Swapping side chains on a minibinder for a DUF669 protein

The target was a DUF669 domain-containing protein from Bacillaceae.

Target sequence: MGEFDDIHMKFQELEDGRYIVRIEGFKREKTVHQTKPIRWDLKLMNESPLILPVKFSHIETNAGFQILMRELKNLGFSKPRSAKEFEEVMADLLGSIVEVSLTTTNKEEGYRELRFLRRLY

Starting binder: SVFDELAEVLEELGALTEEEEEALERAERAYERRKRAVERGEETSDAEYDKLLKKLIKVLDKAFDLFSDEDEDIQYRFARLIDHLLDPFYYQ

Every structure and binding effect described here came from computation, and none was measured.

The first step made the swaps R80Y and F89V. The binder's Arg80, in helix 4, lay against the target's Glu113 and near its like-charged Lys55, while Phe89, in the binder's tail loop, had no regular partner. The variant was predicted to be a far worse binder than the start, which remained the incumbent. No reliable pose emerged, but losing a positive charge beside Glu113 may have hurt.

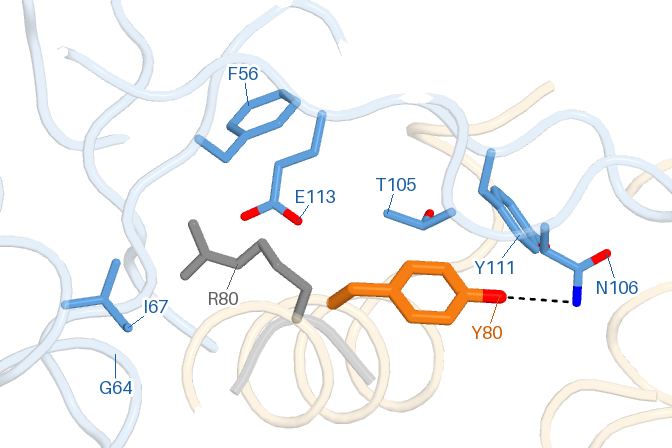
R80Y near target Phe56, Tyr111 and Glu113, with the old side chain gray, the new one orange and target residues blue. Here and below, any dashes link polar atoms that lie close in one sampled model; the text goes by what most predictions agree on, which may be fewer bonds.

Step two tried F64V and D65N in helix 3. Phe64 rested on target Ala63, Gln66 and Ile67, and Asp65 hydrogen-bonded to target Asn62. Predicted recognition was far poorer. The binder could not be placed with confidence; valine may have covered the target's helix less well than the ring.

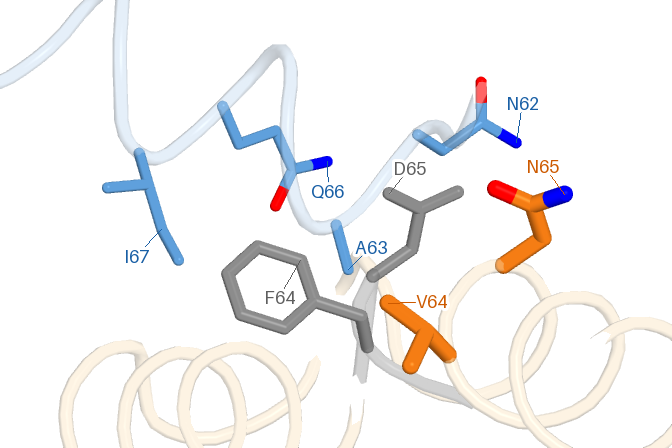
F64V and D65N beside target Asn62, Ala63, Gln66 and Ile67.

Step three paired D50E in helix 3 with L86Q in helix 4. Asp50 had no lasting contact, and Leu86 leaned on target Thr35 and His58. Bearing both swaps, the binder was predicted to bind more strongly and became the incumbent. Glu50 hydrogen-bonded to target His33, Gln86 stayed against His58, and the binder's His84 gained a hydrogen bond to target Thr105. Glutamate's longer reach or glutamine's fit among polar neighbors could have helped.

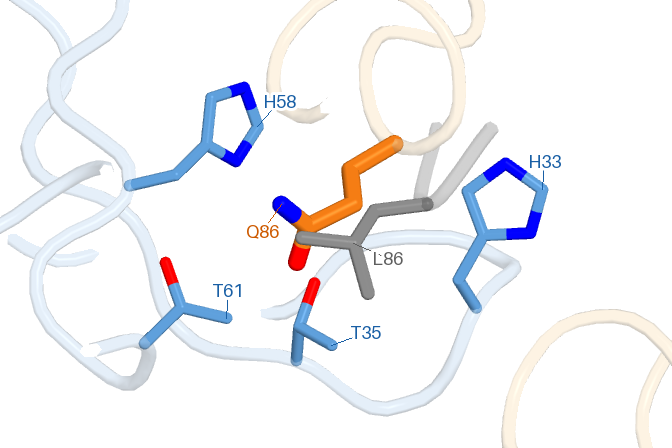
L86Q with target His33, Thr35 and His58.

Step four combined K62E, D83A and H84R. Lys62 in helix 3 had no steady partner, Asp83 touched target His58, and His84 met target Thr105 and Tyr111. Our model estimated that the trio greatly diminished binding. Ala83 and Arg84 kept His58 and Tyr111 as partners, but the pose shifted and hydrogen bonds to target Thr105 and Glu108 vanished. No single swap could be blamed.

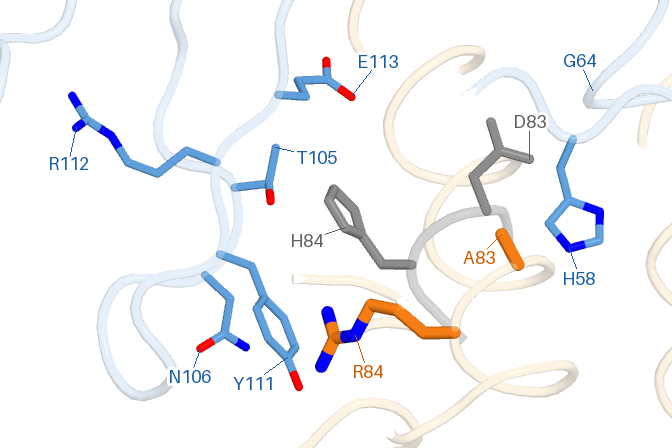
H84R and D83A near target His58, Thr105 and Tyr111.

Step five brought F64I, E72L and Q86L. Phe64 sat on target Asn62, Ala63 and Gln66, Glu72 in helix 4 formed a salt bridge with target Arg70, and Gln86 touched target His58. Our model suggested that the set severely hindered recognition, leaving no trustworthy pose. Leu86 had been tolerated at the start, so the lost ring and charge were likelier causes.

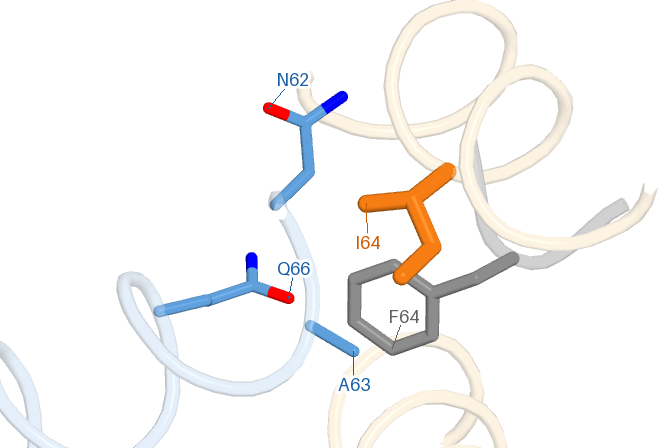
F64I beside target Asn62, Ala63 and Gln66.

Step six made E5A, L53A and Y91E. Glu5 in helix 1 hydrogen-bonded to target Asn106, Leu53 in helix 3 touched target His33, and the tail's Tyr91 lay on target Tyr111. This was a worse predicted binder than the incumbent. Ala5 only grazed Asn106, Ala53 lost contact, and Glu91 merely brushed target Phe56, so several small losses probably added up.

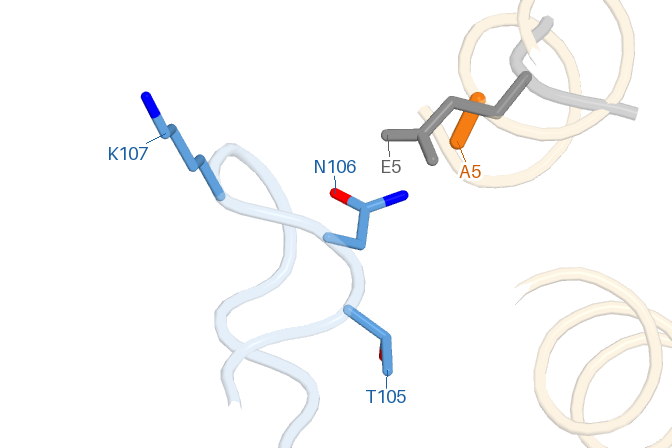
E5A near target Thr105, Asn106 and Lys107.

Step seven tried D61N and F64M. Asp61 in helix 3 hydrogen-bonded to the backbone of target Asn62 and Ala63, and Phe64 rested against both and target Gln66. Computed recognition was much poorer, with no dependable pose. A carboxylate suits exposed backbone NH groups at the start of a helix, so neutralizing it may have been costly, as may losing the ring.

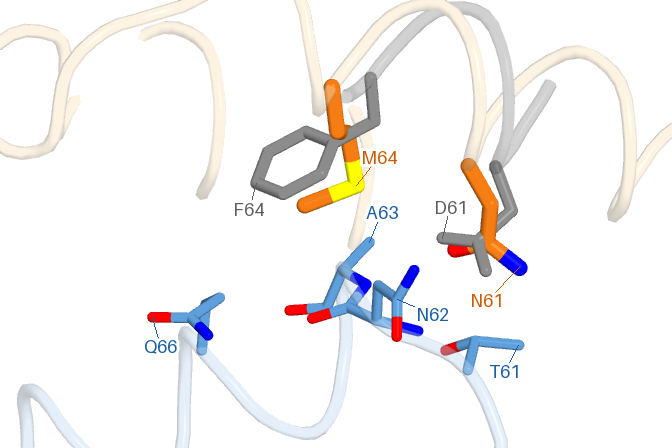
D61N and F64M laid onto the earlier design's pose, with target Thr61, Asn62, Ala63 and Gln66.

Step eight combined E18D, H84R and Y90L. Glu18 in helix 2 had no regular contact, His84 hydrogen-bonded to target Thr105, and both His84 and the tail's Tyr90 touched target Tyr111. With these swaps, the binder was expected to bind more strongly, and it became the incumbent. In a shifted pose, Arg84 lay on Tyr111, Leu90 met target Phe56, and Asp18 stayed unengaged. The binder's Tyr91 also reached Phe56 and hydrogen-bonded to target His58, while its Pro88 backbone bonded to Tyr111. Leucine may have let the tail settle more snugly, though no swap was isolated. Arg84, also present in step four, was evidently tolerable here.

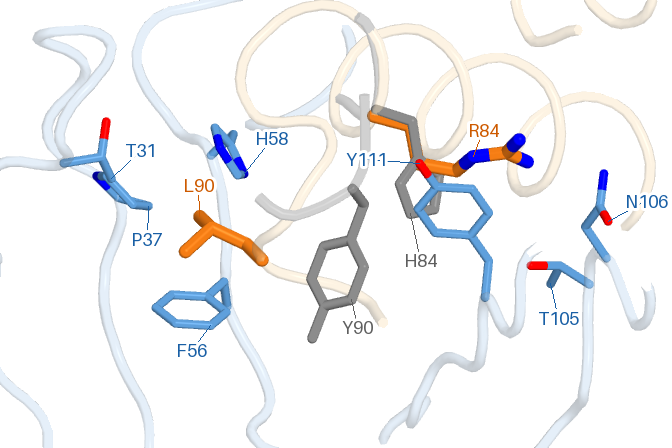
Y90L and H84R near target Phe56, His58 and Tyr111, with the old binder laid onto the new pose.

Step nine made I57Y and A79M. Ile57 in helix 3 grazed target Thr61, and Ala79 in helix 4 nestled against target Ala63 and Ile67. Our model estimated that the pair sharply diminished binding. No convincing pose remained, perhaps because the larger side chains crowded closely fitted helices.

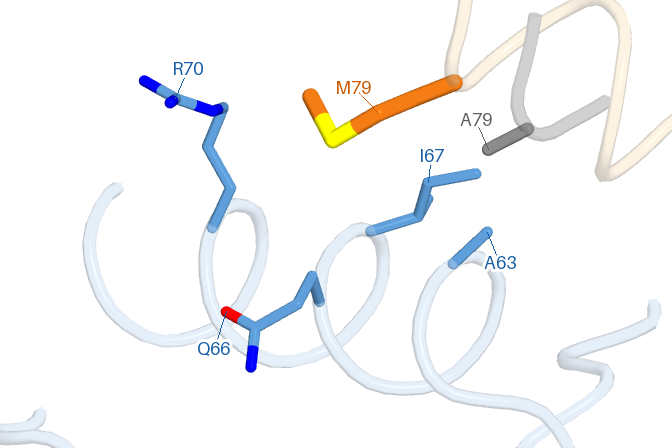
A79M among target Ala63, Gln66, Ile67 and Arg70.

Step ten placed A79P, I82V and Q86V in helix 4. Ala79 touched target Ala63 and Ile67, Ile82 skimmed target Thr61 and Ala63, and Gln86 met target Thr35 and His58. Our model suggested that these swaps greatly hindered recognition. The pose was uncertain, and proline, which disrupts helical hydrogen bonding, was the main suspect.

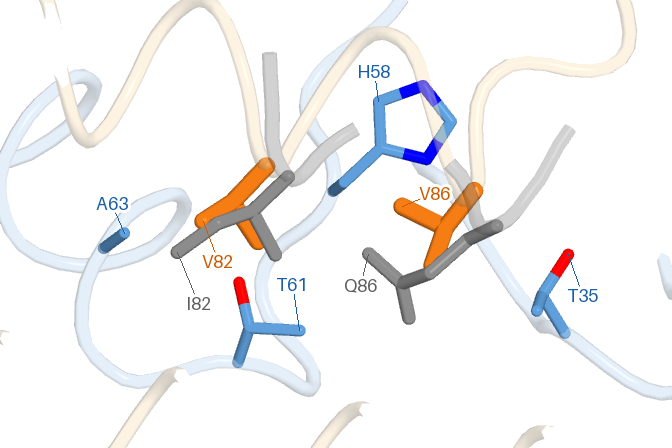
Q86V and I82V with target Thr35, His58, Thr61 and Ala63.

Step eleven tried R80G, D83A and D87N. Arg80 formed a salt bridge with target Glu113, Asp83 touched target His58, and the tail's Asp87 hydrogen-bonded to target Thr31, His33, Thr35 and His58. The variant was modelled as a worse binder than the incumbent. Ala83 still touched His58, but Gly80 could not form the bridge, and Asn87 kept only the hydrogen bond to Thr35. Both losses plausibly contributed.

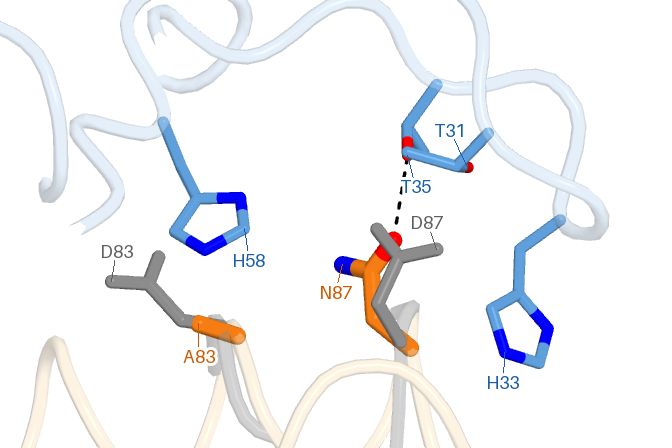
D87N and D83A beside target Thr31, His33, Thr35 and His58.

Step twelve paired F64L with D83Y. Phe64 covered target Ala63, Gln66 and Ile67, and Asp83 adjoined target His58. Predicted recognition was far poorer, and the binder found no clear placement. Leucine may have been a poor substitute for a flat ring, or tyrosine too bulky beside His58.

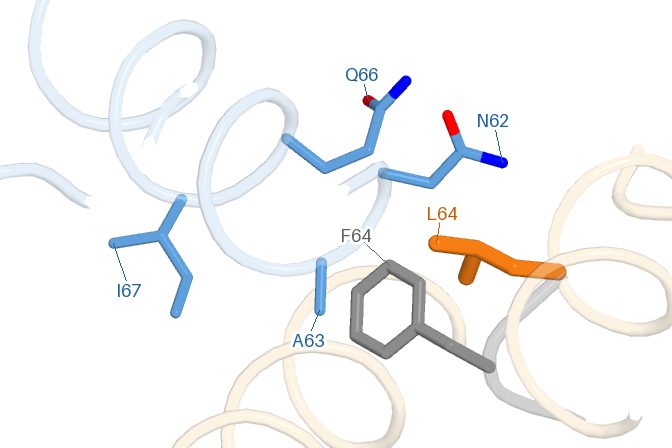
F64L near target Asn62, Ala63, Gln66 and Ile67.

Step thirteen brought D4A, D87N and F89E. Asp4 in helix 1 and Phe89 lacked steady partners, while Asp87 held its hydrogen-bond network. Carrying these swaps, the binder was predicted to bind less strongly. Asn87 bonded to target Thr31 and Thr35, and Glu89 to target His33, but the tail lost bonds to target Glu109, Tyr111 and Arg112. The new contact apparently did not compensate.

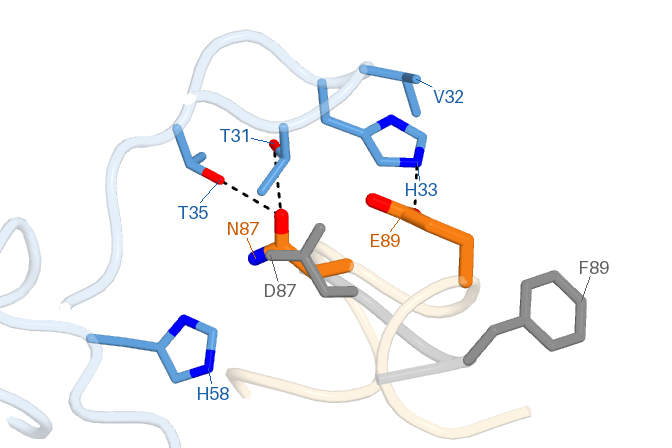
D87N and F89E with target Thr31, His33, Thr35 and His58.

Step fourteen made K51R and D87N. Lys51 in helix 3 had no lasting contact, unlike Asp87 among the target's threonines and histidines. Our model estimated that the pair diminished binding. Arg51 stayed unengaged, Asn87 only brushed target His33 and His58, and the binder's Tyr91 lost its backbone bond to target Arg112. With steps eleven and thirteen, this suggested that aspartate's charge helped anchor the tail.

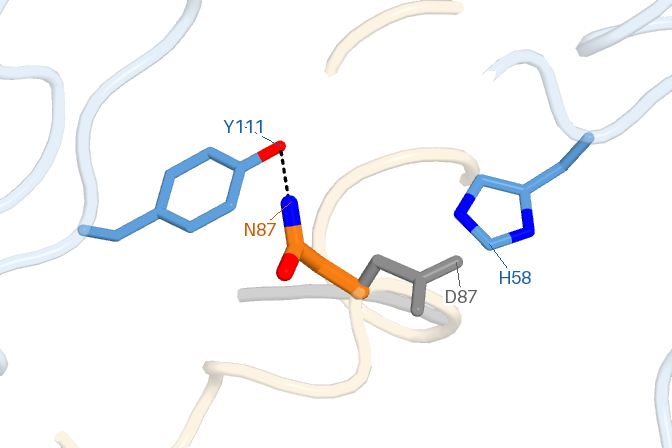
D87N with target His58 and Tyr111, the old binder laid onto the new pose.

Step fifteen tried D61S and F64V. Asp61 bonded to the backbone of target Asn62 and Ala63, and Phe64 lay along the same target helix. Our model suggested that the swaps badly hindered recognition. Ser61 lost contact, Val64 only grazed target Gln66, and the shifted binder gave up contacts with target Arg70 and Arg115. The original pair probably helped position helix 4 too.

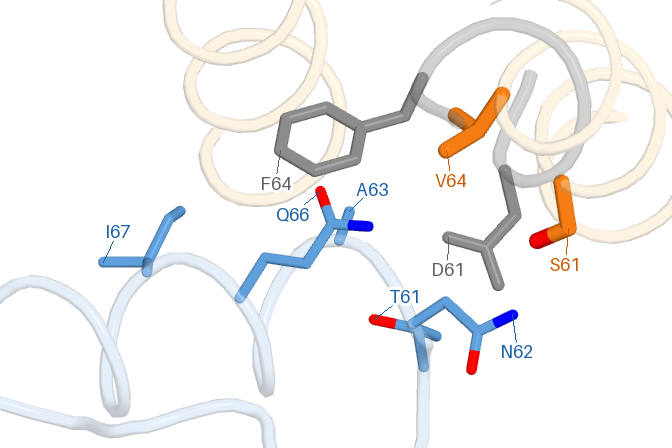
D61S and F64V beside target Asn62, Ala63, Gln66 and Ile67.

Step sixteen paired D83T with L90Y. Asp83 touched target His58, and Leu90 rested on target Phe56. The variant was predicted to be a far worse binder than the incumbent. Thr83 kept its contact, but Tyr90 lay on target His33 instead, and the binder's Asp87 lost target Thr31. Tyrosine may have displaced the tail, or branched threonine strained the helix.

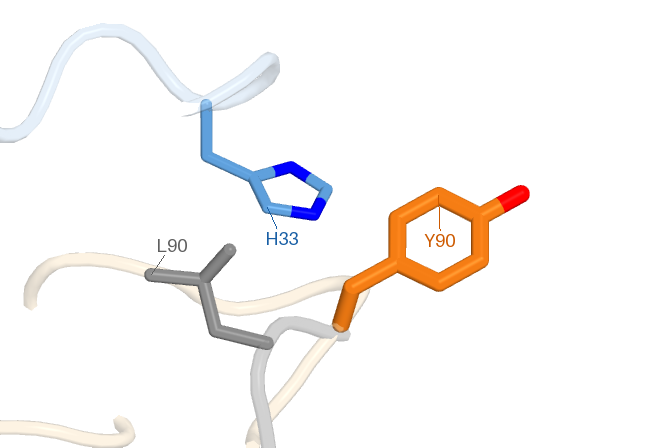
L90Y near target His33, with the old binder laid onto the new pose.

The best design overall came from step eight and carried E18D, D50E, H84R, L86Q and Y90L. It was predicted to bind far better than the start, with a confidently modelled interface.

Final binder: SVFDELAEVLEELGALTDEEEEALERAERAYERRKRAVERGEETSDAEYEKLLKKLIKVLDKAFDLFSDEDEDIQYRFARLIDRLQDPFLYQ

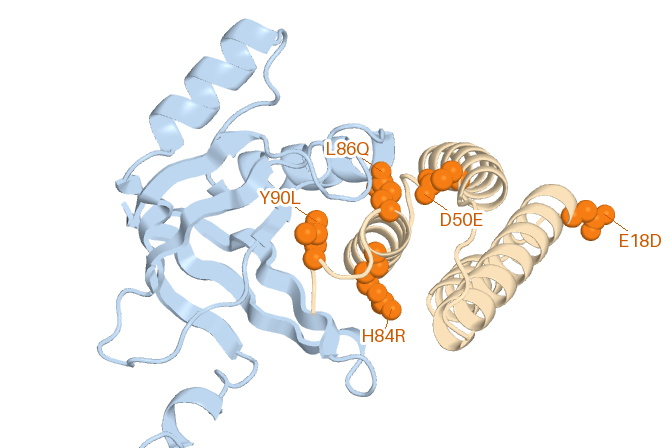
The final complex, with the target pale blue, the binder pale orange and side chains that differ from the start as orange spheres.

Against the target's helix, the predictions favored a binder with a backbone-bonding carboxylate at 61, an aromatic ring at 64 and a small side chain at 79. Nearby, the binder's Asp73 and Arg80 complemented target Arg115 and Glu113, while its Gln75 and Tyr76 hydrogen-bonded to target Arg70 and Glu71, though of those only Arg80 was varied. Toward the tail, the favored binder had polar Gln86 and charged Asp87 among the target's threonines and histidines, Arg84 on target Tyr111, and hydrophobic Leu90 and aromatic Tyr91 on target Phe56.

Because swaps always came in groups, these preferences remained inferences. On that evidence, the predictions argued against neutralizing the binder's Asp61 or Asp87, replacing Phe64 with a nonaromatic residue, removing the charge at 80, or putting bulk or proline at 79.